The target, a four helix bundle protein, has this sequence: MVKINRFEDLVAWQEARKLTNMVYWSCSGKDLSLENQIKRSAVSVMANIAEGFGRFGLRDSRQFYVTARGSVAETQSHLYVMLDSKYIDEIKFTRLYEQSRSVYKILNGLISQTVKLINRNSNN

The starting design is a 65-residue minibinder: DARRLLNWLFQARVSKNPKYAKIAGELIKSQPPDIAAVASEALAAIKRGDDEESERLEDELIEMV

Structure prediction before any mutation:
């Protein structure tokens, strides 16, 4: 039976992985500096989610999830530059941005649940 | 434990994938009756797409653990 307590089982991580793949497939080599920045921020979302899951303390987990959310926002900012520079069209931009919004919403829910659990434990 | 159940209910709600709802349903079977009752209601709300009610019930579960 496959264990159910792995970061690969997190929907947040799965959706971040989809976003990252879409980012990589949208990069054509026309602007390596920008493309490296958006790739790095997308990969950082995945990495921070996985690391937050692996922490013992809820406060440590929350911090990594907050950092992951910040990396989503950074990715979103880079998407506008790709659109404005015409490296991606409006259809590709919309698909990428909607995927990033999905990741952002899931991270907000994950952070909110983590904060509520922190507060419950602190109050005993 | 109940925190694992909360995680799987969250995953079921955000994914809309029946696989996660099934896993949550199995974990409910091992919970104390009061937790199982609230979690079952949350899972039912997830299955009918009532995210607002499911979130409310998930919040209730957090206070019970």
């Amino acid at each position: 039976m496959v264990k159910i307590n792995r970061f690969e089982d997190l929907v947040a991580w799965q959706e971040a992985r989809k976003l990252t793949n879409m980012v990589y497939w949208s990069c054509s080599g026309k602007d390596l500096s920008l493309e490296n920045q958006i790739k790095r921020s997308a990969v950082s979302v995945m990495a921070n989610i996985a690391e937050g899951f692996g922490r013992f303390g809820l406060r440590d987990s929350r911090q990594f999830y907050v950092t992951a959310r910040g990396s989503v926002a950074e990715t979103q900012s880079h998407l506008y530059v790709m659109l404005d520079s015409k490296y991606i069209d409006e259809i590709k931009f919309t698909r990428l941005y909607e995927q990033s919004r999905s990741v952002y919403k899931i991270l907000n829910g994950l952070i909110s649940q983590t904060v509520k659990l922190i507060n419950r434990n602190s109050n005993n | 434990d109940a925190r694992r159940l909360l995680n799987w209910l969250f995953q079921a709600r955000v994914s809309k994938n029946p696989k996660y709802a099934k896993i949550a349903g199995e974990l409910i079977k091992s919970q104390p009756p009061d937790i199982a009752a609230v979690a079952s209601e949350a899972l039912a709300a997830i299955k009918r797409g009532d995210d607002e009610e499911s979130e409310r019930l998930e919040d209730e579960l957090i206070e019970m653990v």

The site joins two parts of the target chain. Near the N-terminus lie Ile4, Asn5, Asp9, Leu10 and Val11, and a C-terminal helix presents Ile106, Gly109, Leu110, Gln113, Lys116 and Leu117, followed by Arg120. Phe53 lies alongside. The binder meets this surface mainly with its first and fourth helices. All structures and effects described here are computed, and none is measured. Each candidate is compared with its parent, the best design up to that point.

The first candidate has glycine in place of Ala2, arginine in place of Ser30 and glutamine in place of Glu63, and is predicted to boost binding. Positions 2 and 30 make no lasting contact with the target before or after. In the fourth helix, Gln63 keeps the backbone hydrogen bond to the target's Arg120 and now also packs against that residue. This may help, although the gain cannot be assigned to one substitution. All three are carried forward.

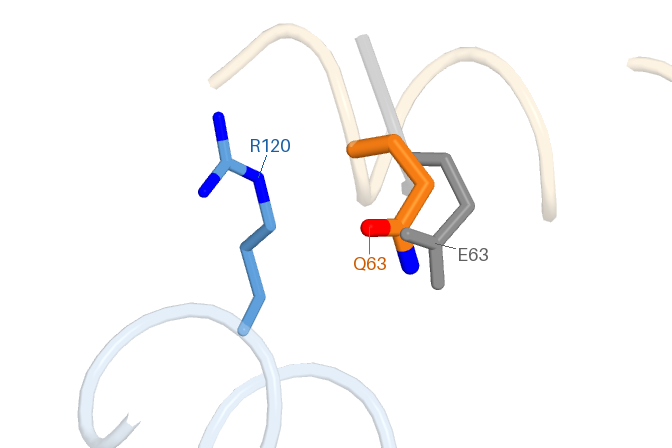
Glutamine in place of Glu63 beside Arg120, with the old side chain gray, the new one orange and target residues blue. In every panel, a dashed line is a polar contact in that particular model; the text counts only contacts that most of the models share.

Next come glutamine in place of Asn7, alanine in place of Gln11 and lysine in place of Ile62. The predicted loss is large, and no reliable bound arrangement emerges. In the parent, Gln11 packs on the target's Leu10 and Val11 and hydrogen-bonds to the backbone of Asp9 and Val11, which alanine's side chain cannot do. Lysine would also bring positive charge to where Ile62 rests on the target's Lys116 and Leu117. Either could be responsible, and the parent is kept.

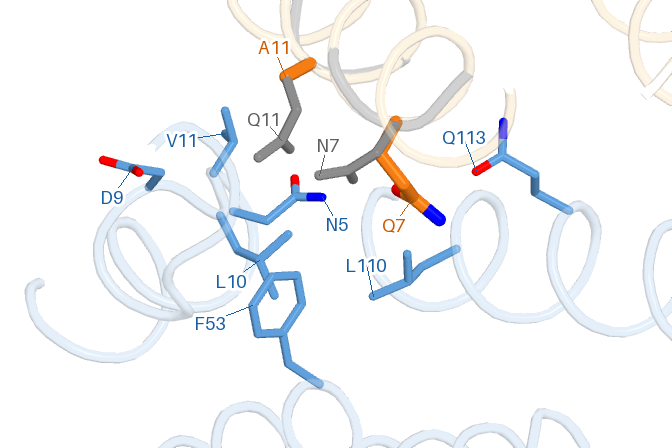
Glutamine in place of Asn7 and alanine in place of Gln11, overlaid on the parent's pose near target Asp9, Leu10, Val11 and Phe53.

With phenylalanine in place of Leu27, predicted binding is essentially unchanged. This second-helix leucine only grazes the target's Ile4, and the larger ring finds no consistent contact. The backbone hydrogen bond from Gln63 to the target's Arg120 disappears at no evident cost. Leucine stays.

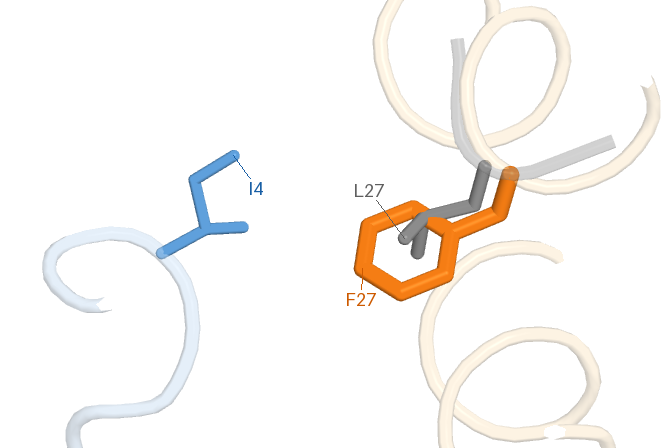
Phenylalanine in place of Leu27, shown with target Ile4.

Serine in place of Arg4, histidine in place of Gln11 and leucine in place of Ile62 are together predicted to destabilize the complex severely. The candidate has no dependable pose and is set aside. Serine is probably too short to reach the target's Asn5 as Arg4 does. Histidine can form hydrogen bonds, but its rigid ring may not match glutamine's fit to the target backbone. The separate effects are unknown.

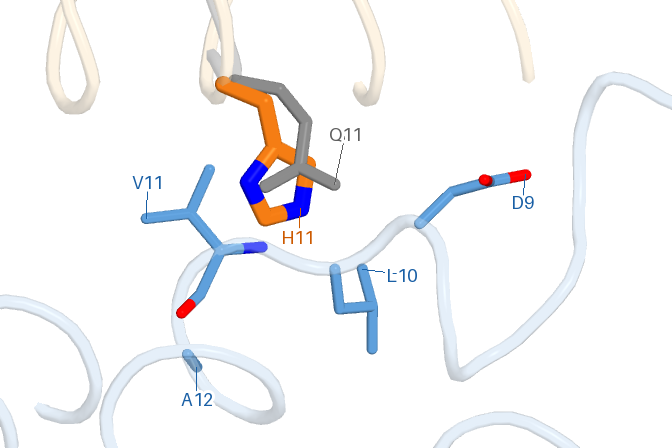
Histidine in place of Gln11, overlaid on the parent's pose with target Asp9, Leu10, Val11 and Ala12.

Leucine in place of Asn7 gives much stronger predicted binding. The asparagine, in the first helix, only brushes the target's Leu10, Phe53 and Gln113, whereas leucine packs against Leu10. A nonpolar side chain of similar size probably suits this greasy patch better than an amide, which gives up favorable contacts with water when buried. Elsewhere, Ile62 gains a backbone hydrogen bond to the target's Arg120, while Arg4 and Gln63 lose their packing on Asn5 and Arg120, respectively. This candidate becomes the parent.

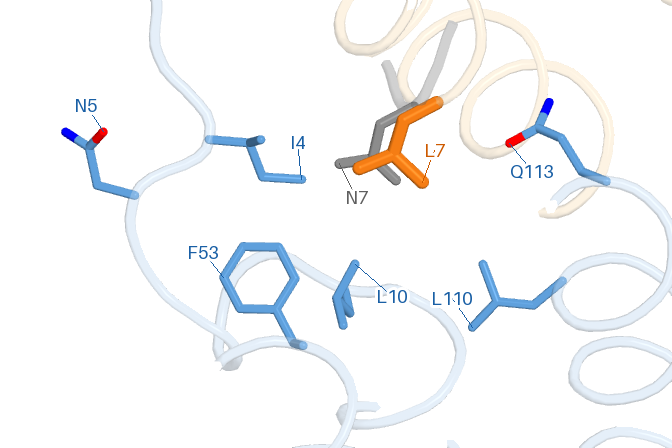
Leucine in place of Asn7, among target Leu10, Phe53, Leu110 and Gln113.

At the binder's C-terminus, isoleucine in place of Val65 makes no appreciable difference to predicted binding. Valine has a backbone hydrogen bond to the target's Arg120, while isoleucine just skims Leu117 and Arg120. The bond from Ile62 to Arg120 also goes, suggesting that these peripheral hydrogen bonds contribute little. Valine is retained.

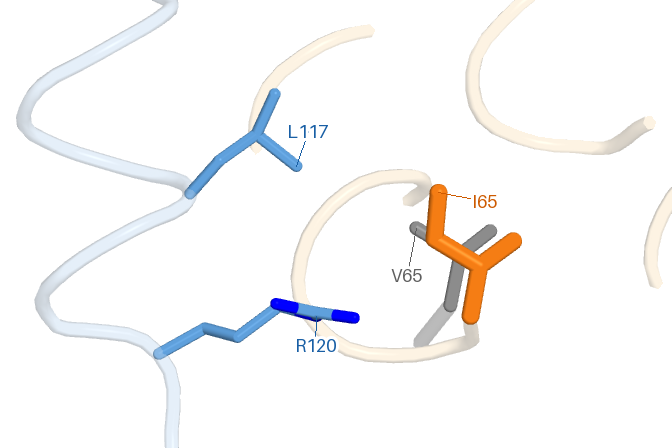
Isoleucine in place of Val65, near target Leu117 and Arg120.

A candidate with glutamate in place of Arg4, isoleucine in place of Gln11 and tyrosine in place of Asp59 is predicted to diminish binding sharply. Its position on the target is uncertain, so only the parent's contacts offer clues. Arg4 hardly meets the target's Ile4, but the other positions are closely engaged. Isoleucine lacks the amide that Gln11 offers the target backbone, and tyrosine lacks the charge for Asp59's salt bridge with the target's Lys116. None of the three is kept.

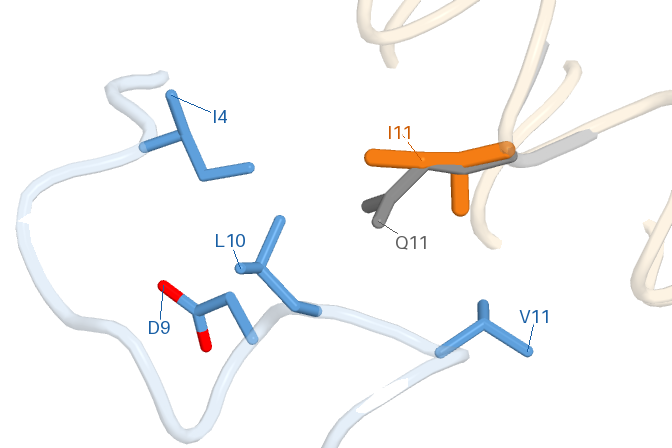
Isoleucine in place of Gln11, overlaid on the parent's pose with target Ile4, Asp9, Leu10 and Val11.

Valine in place of Phe10 brings a large predicted loss. The ring projects from the first helix onto the target's Ile106, Gly109 and Leu110. Since glycine has no side chain, it probably leaves a hollow that a broad, flat group can fill. Valine reaches Gly109 and Gln113 but neither hydrophobic neighbor. The rest of the helix adjusts: Arg4 and Leu7 gain packing on the target's Phe53, but Val14 and Ser15 leave Val11, and Gln11 loses its bond to Asp9. Phe10 remains.

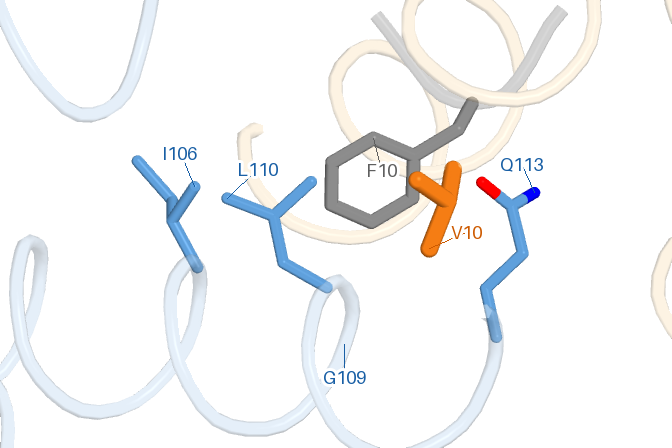
Valine in place of Phe10, facing target Ile106, Gly109, Leu110 and Gln113.

Predicted binding is weaker with tyrosine in place of Phe10, glutamate in place of Asp59 and arginine in place of Gln63. Tyrosine still covers the target's Gly109 and Leu110, but trades packing on Ile106 for a hydrogen bond to its backbone. Glu59 preserves the salt bridge with the target's Lys116 without the packing, and Arg63, like the glutamine, scarcely contacts Arg120. Ser15 also leaves the target's Val11. Several small losses of fit may add up here, and the parent stands.

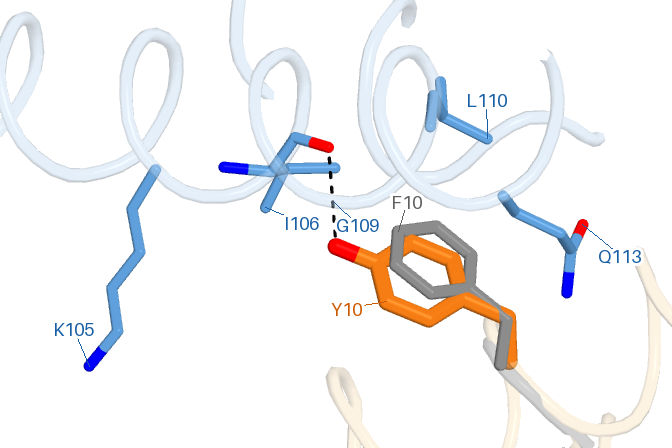
Tyrosine in place of Phe10, with target Ile106, Gly109 and Leu110.

Methionine in place of Arg4, leucine in place of Tyr20 and glycine in place of Ala39 are predicted to stabilize the complex. Methionine packs on the target's Ile4, a natural partner for its flexible nonpolar chain. In the second helix, Leu20 gives up tyrosine's hydrogen bond to the target's Gln14 and most of its contact with Val11. Position 39 stays clear of the interface. At the target's Arg120, Gln63 regains its packing and Ile62 loses its backbone bond. Met4 is a plausible, though unisolated, source of the gain, and all three substitutions enter the new parent.

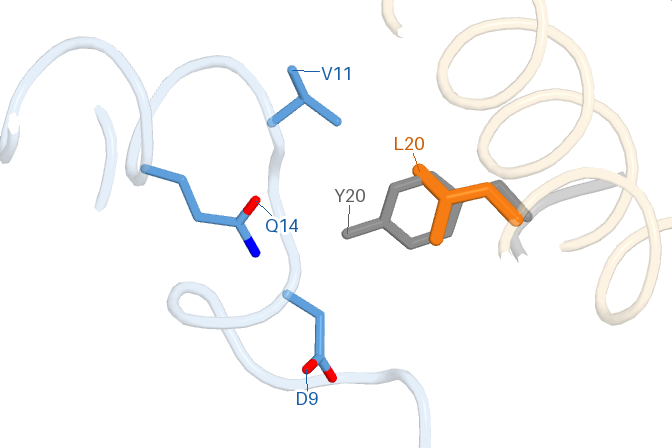
Leucine in place of Tyr20, near target Asp9, Val11 and Gln14.

The combination of leucine in place of Arg3, threonine in place of Glu58 and arginine in place of Asp59 gives far weaker predicted binding, with no trustworthy pose. Removing Arg3 ought to ease repulsion from the target's nearby Arg120, and Glu58 has only a glancing contact with Gln113. Suspicion therefore falls on position 59, where a positive charge replaces the salt-bridge partner of the target's Lys116. The parent is unchanged.

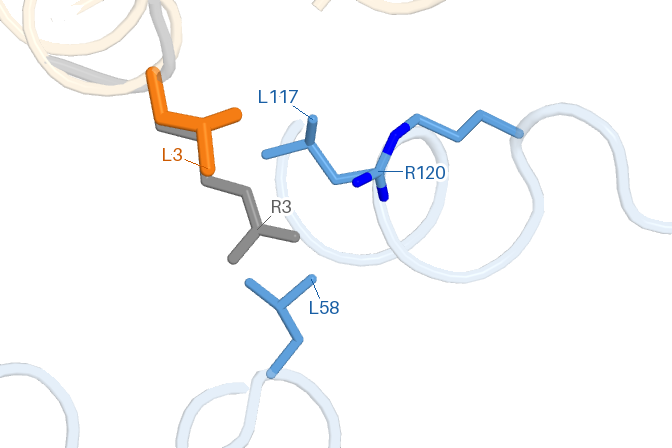
Leucine in place of Arg3, overlaid on the parent's pose with target Leu58, Leu117 and Arg120.

Leucine in place of Phe10, with glutamate in place of both Gln11 and Ser15, is predicted to diminish binding greatly. The leucine packs on the target's Gly109, Leu110 and Gln113 but misses Ile106. Glu11 keeps its packing, yet bonds to the backbone of the target's Val11 and Ala12 instead of Asp9 and Val11. Unlike an amide, a charged carboxylate cannot donate a hydrogen bond. The binder's Glu15 also lies near the target's own Glu15, where repulsion is likely. Extra packing by Met4 and Val14 does not compensate, and the candidate is dropped.

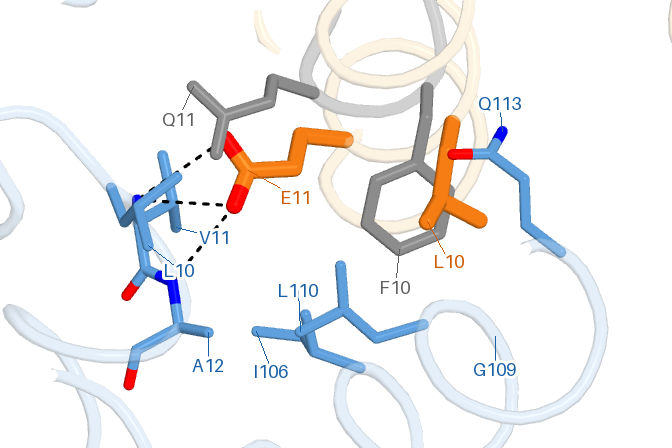
Leucine in place of Phe10 and glutamate in place of Gln11, with target Leu10, Val11, Ala12, Ile106, Gly109 and Leu110.

With lysine in place of Arg3 and asparagine in place of both Leu7 and Phe10, the predicted loss is again large, and no convincing complex forms. Lysine preserves the charge near the target's Arg120. The asparagines put small polar groups where Leu7 now packs on the target's Leu10 and Phe53 and where Phe10 covers the surface around Gly109, probably stripping out the interface's hydrophobic center. The parent is retained.

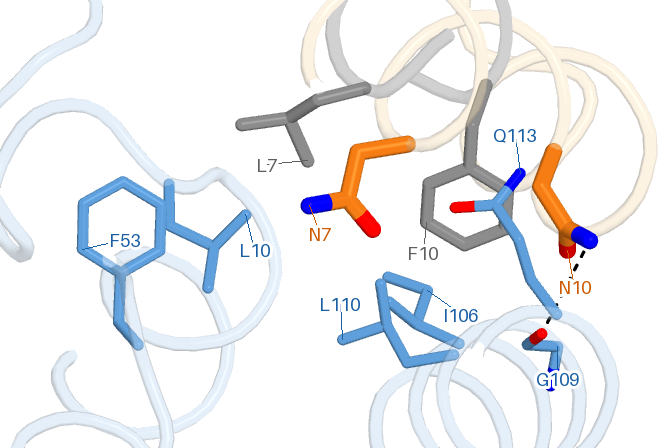
Asparagine in place of Leu7 and Phe10, overlaid on the parent's pose with target Leu10, Phe53, Ile106, Gly109 and Leu110.

Tryptophan in place of Leu7 is predicted to destabilize the complex markedly. It keeps the packing on the target's Leu10 and Phe53 and adds Leu110, while Val14 gains contact with Ile106. However, Leu6 loses a backbone hydrogen bond to the target's Gln113. The contacts alone do not explain so large a loss, but the bulky ring may keep the helix from seating properly. Leu7 stays.

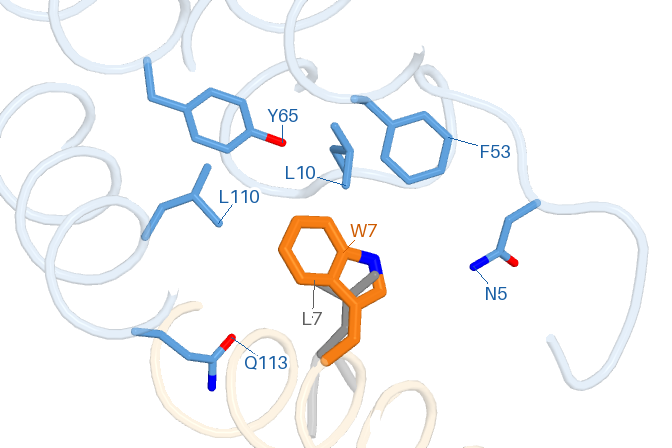
Tryptophan in place of Leu7, among target Leu10, Phe53, Leu110 and Gln113.

Glutamine in place of Phe10 gives weaker predicted binding and is not adopted. It hydrogen-bonds to the backbone of the target's Gly109 and packs on Gln113, leaving Ile106 and Leu110. Arg3 gains hydrogen bonds to the target's Phe56 backbone and Ser61, but Gln11 loses its bond to Asp9, and Asp59 its packing on Lys116. The new polar contacts may explain why the penalty is milder than with valine, although they apparently cannot replace the ring.

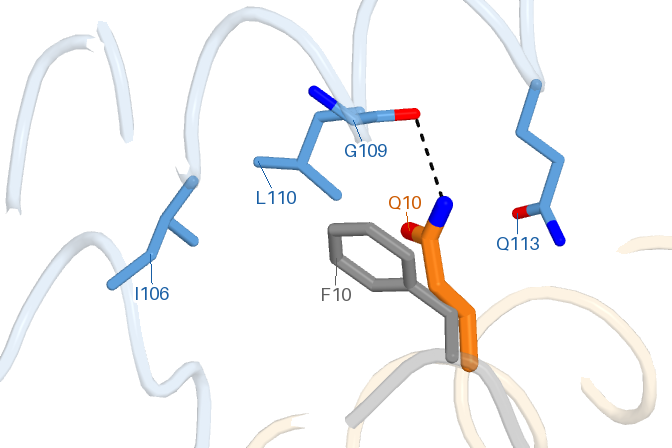
Glutamine in place of Phe10, facing target Ile106, Gly109, Leu110 and Gln113.

Tyrosine in place of Arg3, with aspartate in place of both Leu7 and Gln63, produces a steep predicted loss and no well-defined pose. Tyr3 removes a like charge near the target's Arg120, and Asp63 could in principle pair with that arginine. Asp7, however, would bury a charge against the target's Leu10 and Phe53, the likeliest cause of the loss. The parent stands.

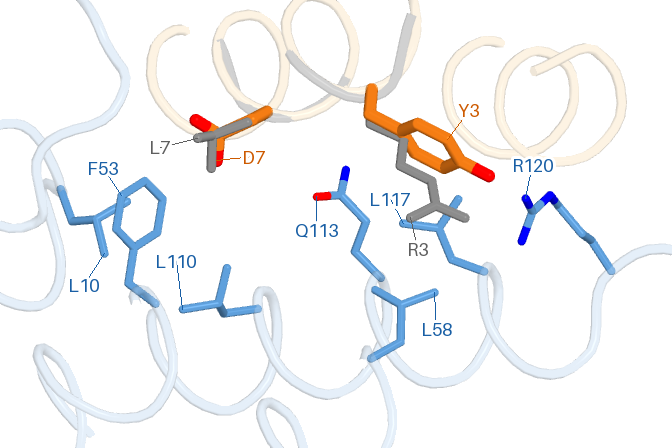
Aspartate in place of Leu7 and tyrosine in place of Arg3, overlaid on the parent's pose with target Leu10, Phe53, Leu58 and Arg120.

The best design overall carries Gly2, Met4, Leu7, Leu20, Arg30, Gly39 and Gln63. Its interface is modelled with confidence, and its predicted binding is much stronger than that of the starting design. Its sequence is: DGRMLLLWLFQARVSKNPKLAKIAGELIKRQPPDIAAVGSEALAAIKRGDDEESERLEDELIQMV

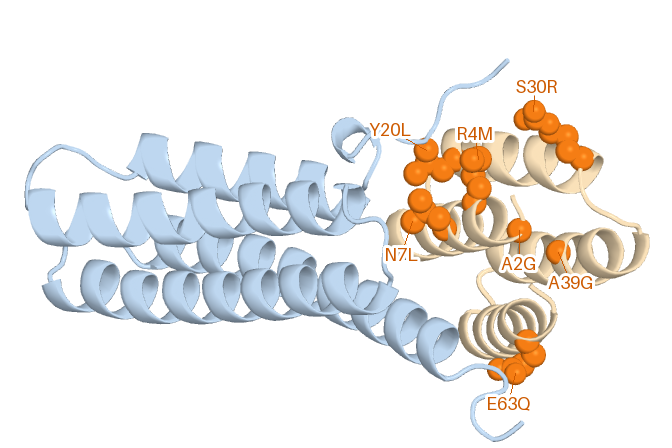
The final complex, with the target pale blue, the binder pale orange and side chains that differ from the start as orange spheres.

Against this target, the predictions favor a closely fitted hydrophobic face on the binder's first helix. Position 7 does best with a medium-sized nonpolar side chain, leucine, against the target's Leu10 and Phe53. Position 10 favors phenylalanine across Ile106, Gly109 and Leu110. Single substitutions support both preferences. Methionine at position 4 appears to suit the target's Ile4, which Trp8 also contacts.

The predictions also favor keeping Gln11 for its hydrogen bonds to the target backbone, a negative charge at position 59 opposite Lys116, and Ile62 against Lys116 and Leu117, although these positions change only alongside others. The substitutions at positions 27 and 65 offer nothing. They argue against very bulky or polar groups at position 7, smaller or more polar ones at position 10 and, less certainly, like charges facing the target's Lys116 or Glu15.